Client: The target is UPF0102 protein SAMN02745702_00354, from Desulfovibrionales: MSAWHVSLGKKGEDLAASYLQTSGFTIESRNWHCPSGELDIVCSQGDLMVFVEVKTRTQGPMSDPRAAVNRGKRARLSRAASEYLSSHEAWCRDCRFDVISIVVPKKGGKPQLEHIENAFQLMTAPGSCAWQPW

The starting nanobody is: QVQLQESGGGLVQAGDSLRLSCTTSGSTSSIKVMGWFRQAPGEEREFGASISRYGFTFYADSVKGRFTISRDNAKNTVYLQMNSLKAEDTAVYYCAANERLRFTYDDSYDYWGQGTQVTVSS

This is the structural model for those sequences.
Amino acid sequence: MSAWHVSLGKKGEDLAASYLQTSGFTIESRNWHCPSGELDIVCSQGDLMVFVEVKTRTQGPMSDPRAAVNRGKRARLSRAASEYLSSHEAWCRDCRFDVISIVVPKKGGKPQLEHIENAFQLMTAPGSCAWQPW
Amino acid sequence: QVQLQESGGGLVQAGDSLRLSCTTSGSTSSIKVMGWFRQAPGEEREFGASISRYGFTFYADSVKGRFTISRDNAKNTVYLQMNSLKAEDTAVYYCAANERLRFTYDDSYDYWGQGTQVTVSS
Repeated sequence: MSAWHVSLGKKGEDLAASYLQTSGFTIESRNWHCPSGELDIVCSQGDLMVFVEVKTRTQGPMSDPRAAVNRGKRARLSRAASEYLSSHEAWCRDCRFDVISIVVPKKGGKPQLEHIENAFQLMTAPGSCAWQPW
Repeated sequence: QVQLQESGGGLVQAGDSLRLSCTTSGSTSSIKVMGWFRQAPGEEREFGASISRYGFTFYADSVKGRFTISRDNAKNTVYLQMNSLKAEDTAVYYCAANERLRFTYDDSYDYWGQGTQVTVSS
């Protein structure tokens, strides 16, 4: 009898959200979607807005979690973040992108979590206010 | 340079409690996670518990509910409160610290203490 079917990505995202909340971040949005792309988790710590990409995989050869977010994905995430900031009138807030990497063991047991703060930079904008689209 | 000093180990009876301390010194501002590992004779080093600078805690199943990790940032000290001790908790306990927000992998820990012996007799 197989276990009930649950998406690996959904389980990883739930763990990441729980980790962020217990770490003192405030969850602002999850799975936020716009024409330019989507954001897995948007959270804040004080005045800092943090966009979190969640990477979940089964146990295997180690790889750099930062390398898993390629240039094209970073561009899409940056555009989605810009739309988020614009639609929430948050242009003056400092922001960053984080990656949470979750490795789920094949035989059960506790997931392995790594939180990479400031994993990549928004395009060339020095801050959200300076990058206001006109 | 980060240095770790454990204290609080010793010989106790099964069912007793014991509190381990780990004080950090040196260039500690880059430390993001502190953890406790243990190694029984003839066994591999085993993850016990870890705590992030944000206060997020992670426990091995074998100690969950009995052990509590905590920190006092003013004293640069991390504690492991061990309750309801059993003979199988007998081990050398190592404090460890790392500059990444990773919790359970011993190879991610950059700095290690010398270890403190905990012996639990029946």

Consultant: Every structure and change in binding described here is predicted rather than measured.

Client: Numbering each chain sequentially, what does R100T in the binder's CDR3 do?

Consultant: Computed binding goes down, so the starting design remains the incumbent. R100 only grazes the target's E114, yet with threonine the model cannot place the binder reliably. A long, positive side chain near that acid may matter.

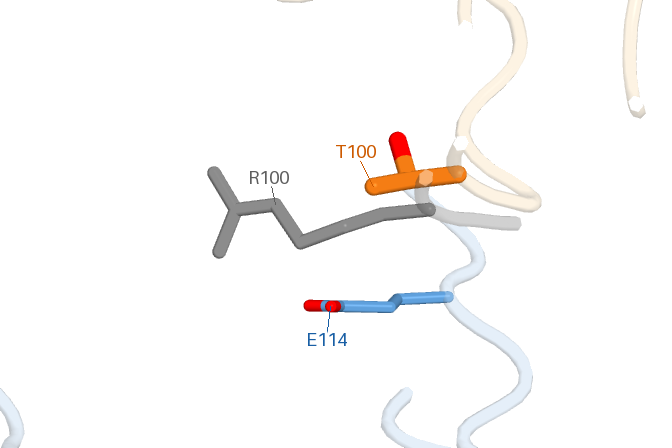
R100T beside target E114, with the old side chain gray, the new one orange and the target blue. The close-ups each come from a single predicted structure, whose polar contacts are dashed; the discussion ignores those that don't recur across predictions.

Client: What about F58A in CDR2?

Consultant: It comes out ahead in the prediction and is carried forward. Phenylalanine rests against the target's K110, whereas alanine makes no lasting contact, and binder F103 loses its packing on target L113. These losses do not explain the gain.

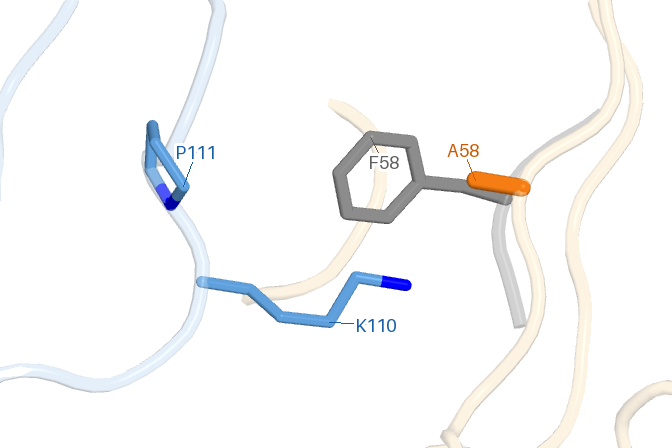
F58A with target K110 and P111.

Client: And T104Q in CDR3?

Consultant: This mutation is predicted to be very damaging and is dropped. Threonine lies against the target's Q112 and hydrogen-bonds to it; glutamine leaves the binder's placement uncertain. Though also polar, it may be too long for that spot.

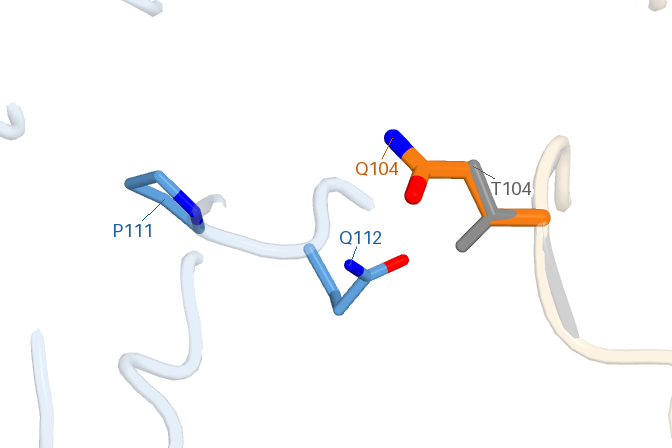
T104Q laid onto the incumbent's pose, with target P111 and Q112.

Client: How does L101F in CDR3 fare?

Consultant: The predicted effect is negative, so leucine stays. Both residues pack against the target's H115 and E117 and form a backbone hydrogen bond with H115. Binder F103 regains target L113, but binder K32 loses its salt bridge to E117, which the larger ring may disturb.

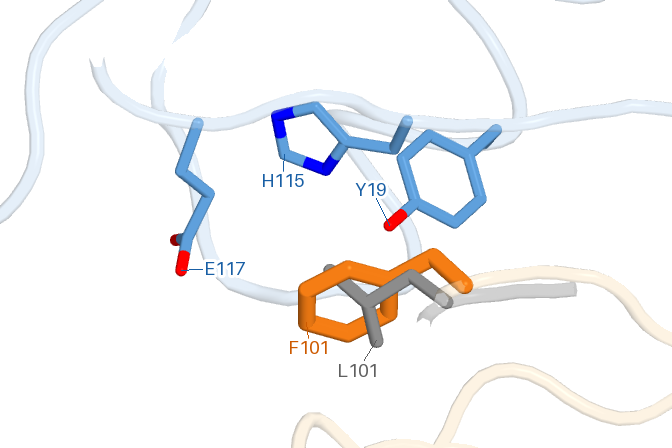
L101F with target Y19, H115 and E117.

Client: What happens with Y54Q in CDR2 plus Y105E in CDR3?

Consultant: The pair is far less likely to bind, by the model, and neither is kept. In the incumbent, Y54 packs against the target's S23, F25 and E117 and hydrogen-bonds to E117, while Y105 leans on target Q112. The variant has no dependable pose. Losing aromatic surface is a plausible cause, but the trial cannot separate the mutations.

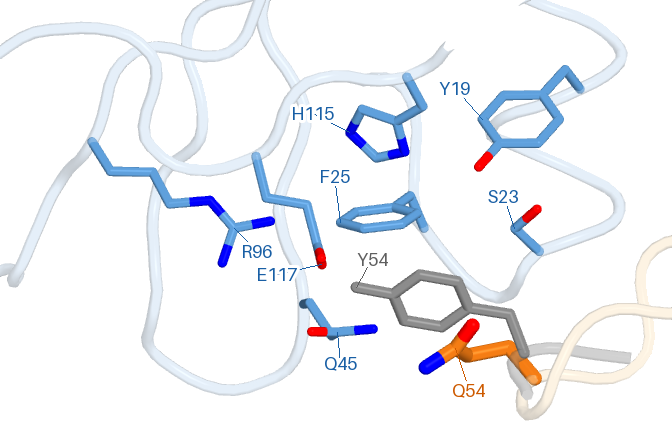
Y54Q laid onto the incumbent's pose, with target residues including S23, F25 and E117.

Client: And Y105F alone?

Consultant: Computed binding goes up, making this the incumbent. Without its hydroxyl, the ring still meets the target's Q112 and adds target V103 and P105, while a backbone hydrogen bond to Q112 appears. Those nonpolar neighbours may suit phenylalanine better. Elsewhere, binder F103 regains target L113 and binder K64 no longer sits near the like-charged target K110, although binder K32 loses its salt bridge.

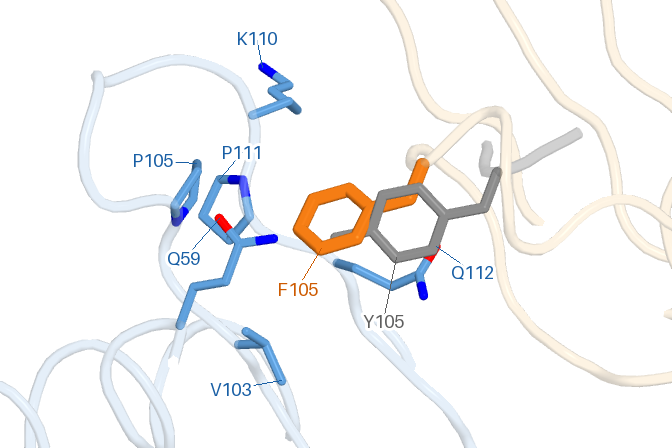
Y105F with target residues including V103, P105 and Q112.

Client: What of Y54I in CDR2 together with L101V in CDR3?

Consultant: They fall far behind in the prediction, and the incumbent stands. No reliable pose emerges. Isoleucine cannot supply Y54's hydrogen bond to target E117, and valine has less reach than leucine toward target H115 and E117. Either or both could be responsible.

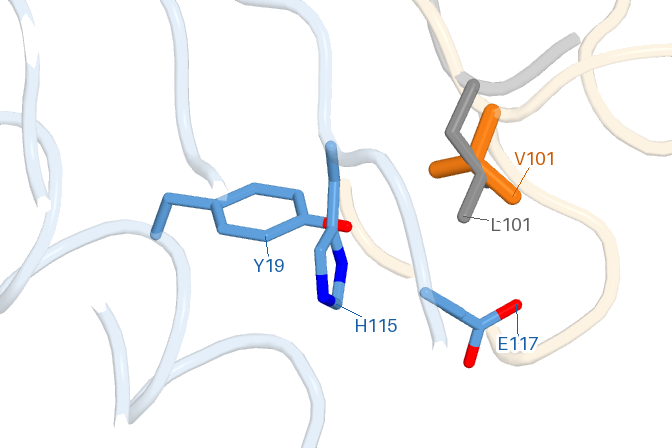
L101V laid onto the incumbent's pose, with target Y19, H115 and E117.

Client: How about A58W in CDR2 with F105L in CDR3?

Consultant: The pair is predicted to be advantageous, and both enter the incumbent. Where alanine has no steady partner, tryptophan packs against the target's K110 and Q112 and hydrogen-bonds to the backbone of P111. Leucine gives up the contacts of F105, merely brushing Q112. Binder K32 and R102 gain salt bridges to target E117 and E114 respectively, and R102 reaches target M62, while binder D61 loses its bridge to K110. The contacts suggest tryptophan as the cause, but neither mutation is isolated here.

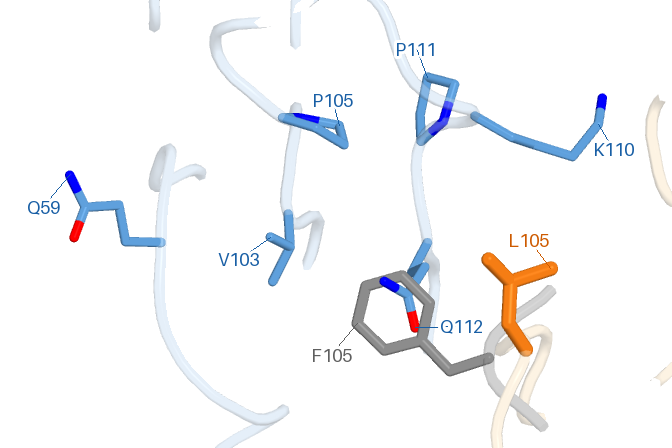
F105L with target residues including V103, P105 and Q112.

Client: What does W58F do in this background?

Consultant: Computed binding drops sharply, so tryptophan stays. Phenylalanine keeps the target's K110 but loses Q112, and it has no ring NH to donate to the P111 backbone. Binder Y59, R100 and R102 also lose contacts, while D61, T104 and L105 gain some. Since alanine also beats phenylalanine in the earlier background, tryptophan's particular shape and hydrogen bond probably matter more than bulk.

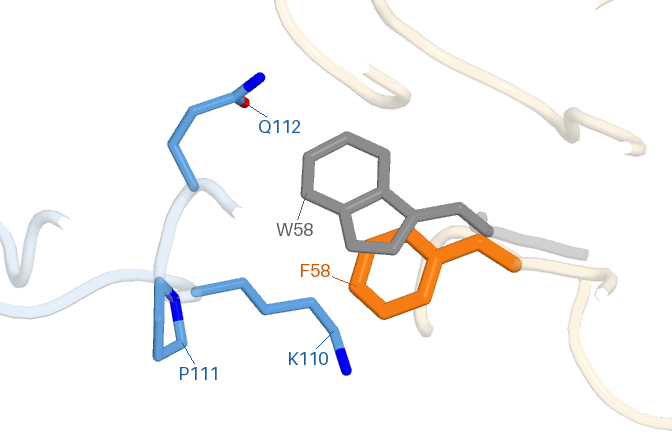
W58F with target K110, P111 and Q112.

Client: And R100N in CDR3?

Consultant: By the model, this variant is less likely to bind, and it is set aside. In the incumbent, R100 forms a salt bridge with the target's E114; the shorter, neutral asparagine holds no steady contact. Binder W58 and L105 gain packing, but R102, F103 and T104 lose contacts. As with threonine, the missing charge is a likely cause.

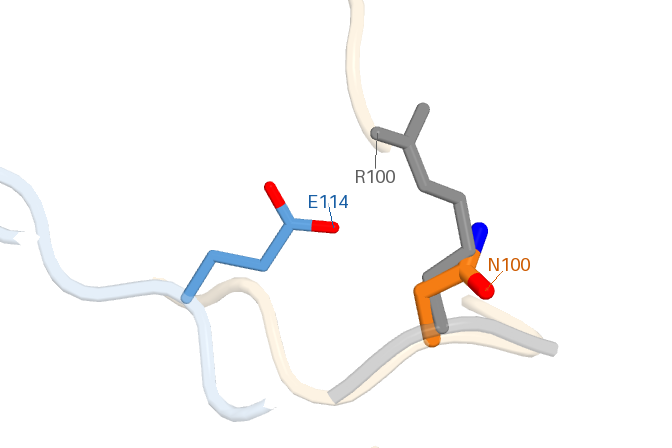
R100N with target E114.

Client: What is the effect of F103R in CDR3?

Consultant: The predicted effect is strongly negative, leaving the incumbent in place. F103 sits against the target's helix residue Y19 and strand residue L113, and pairs its backbone with that of L113. With arginine, the model settles on no trustworthy arrangement. A flexible, charged side chain probably suits this hydrophobic patch poorly.

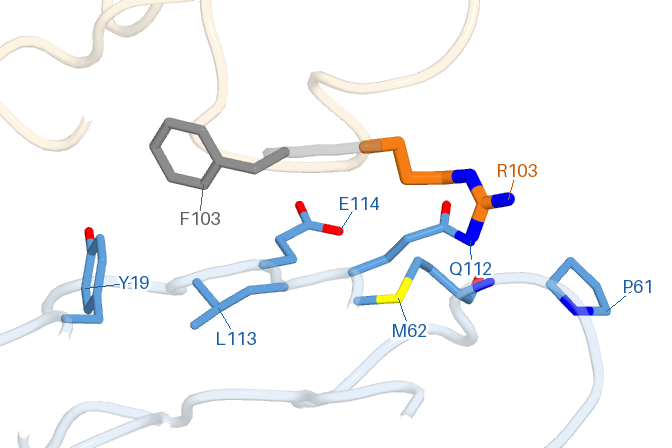
F103R laid onto the incumbent's pose, with target residues including Y19 and L113.

Client: How do K32N in CDR1 and R102V in CDR3 fare together?

Consultant: They are predicted to be tolerated, with about the same computed binding, so the incumbent is unchanged. Their salt bridges to the target's E117 and E114 vanish, though valine still packs against E114. Binder L105 takes over contact with target M62, W58 trades target K110 for P111 and L113, and binder Y59 and F103 lose backbone hydrogen bonds. The exposed bridges may contribute little, or the new packing may compensate.

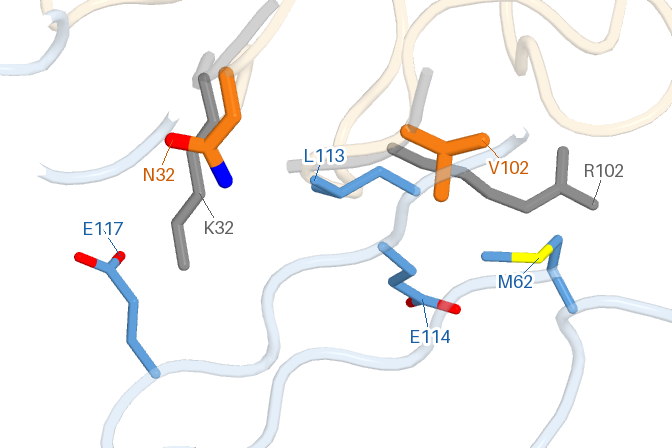
R102V and K32N with target M62, L113, E114 and E117.

Client: What about F103W in CDR3?

Consultant: It comes out far behind in the prediction, and phenylalanine is retained. Tryptophan keeps the packing on target Y19 and L113 and the backbone bond; only binder R102's contact with target M62 disappears. The contacts do not explain so large a drop.

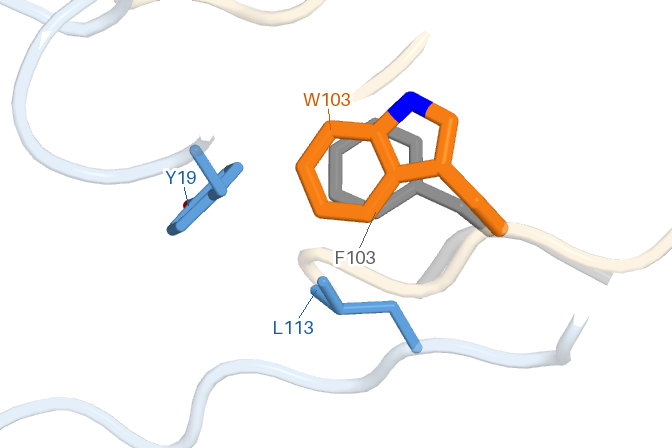
F103W with target Y19 and L113.

Client: And F56Y in CDR2 combined with L101Y in CDR3?

Consultant: Together they are predicted to be severely damaging, and neither is adopted. Y56 keeps the target's Y19 and adds T22, while Y101 preserves leucine's contacts with target H115 and E117. However, binder K32 loses its salt bridge, and binder Y59 and F103 lose backbone hydrogen bonds. This echoes L101F, hinting that a ring at 101 unsettles its surroundings, though F56Y may share the blame.

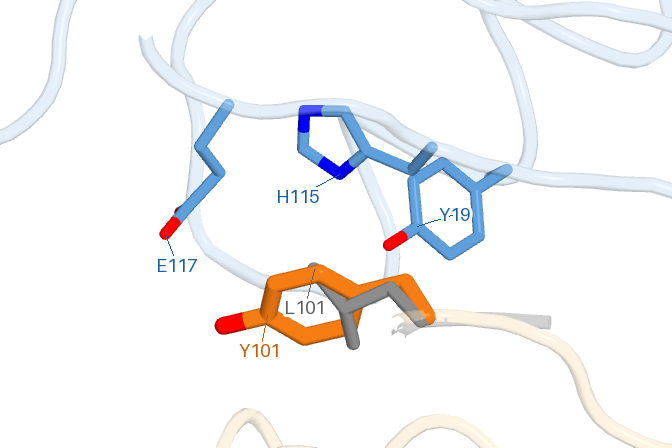
L101Y with target Y19, H115 and E117.

Client: What does L105D in CDR3 do?

Consultant: Computed binding falls, so leucine remains. Either residue only skims the target's Q112. Elsewhere, binder W58 swaps target K110 for L113, R102 leaves target M62, and F103 loses its backbone bond. A charge here may shift the loop, but the direct contacts offer no explanation.

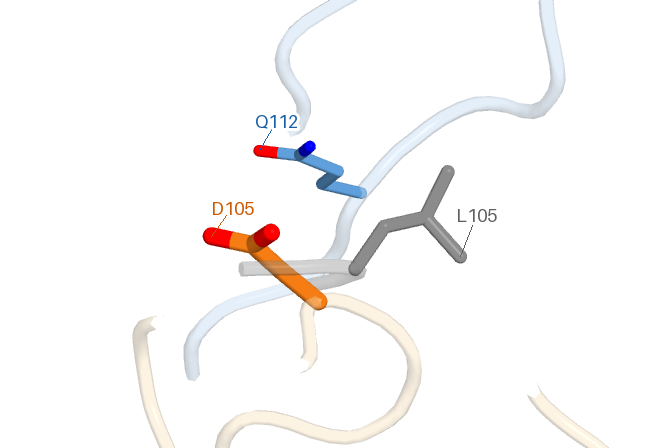
L105D with target Q112.

Client: Which design is best overall?

Consultant: The incumbent from the A58W and F105L trial, which the model finds far more likely to bind than the start. Its net mutations are F58W and Y105L: QVQLQESGGGLVQAGDSLRLSCTTSGSTSSIKVMGWFRQAPGEEREFGASISRYGFTWYADSVKGRFTISRDNAKNTVYLQMNSLKAEDTAVYYCAANERLRFTLDDSYDYWGQGTQVTVSS

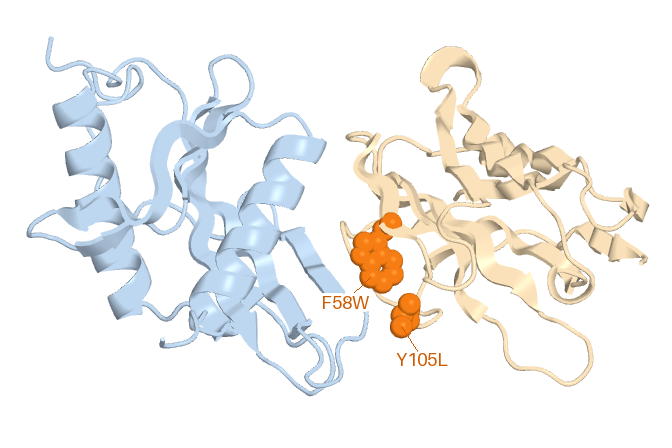
The whole final complex, with the target pale blue, the binder pale orange and side chains that differ from the start as orange spheres.

Client: What does this target want from a binder?

Consultant: The predictions favor a CDR3 that pairs its backbone with the target's strand at L113 and H115. Along that loop, they prefer arginine at 100 facing target E114, leucine at 101 against H115 and E117, phenylalanine at 103 on Y19 and L113, and a compact threonine at 104 beside Q112.

In CDR2, they favor tryptophan at 58, packing on target K110 and Q112 and bonding to the P111 backbone. Binder Y54 and F56 cover the target's helix around S23 and Y19, though their importance is less certain because they change only in paired mutations. At binder position 105, nonpolar residues fare better than tyrosine or aspartate, while the salt bridges of K32 and R102 appear replaceable.

The predictions argue against short neutral residues at 100, rings at 101, arginine or tryptophan at 103, glutamine at 104 and phenylalanine at 58.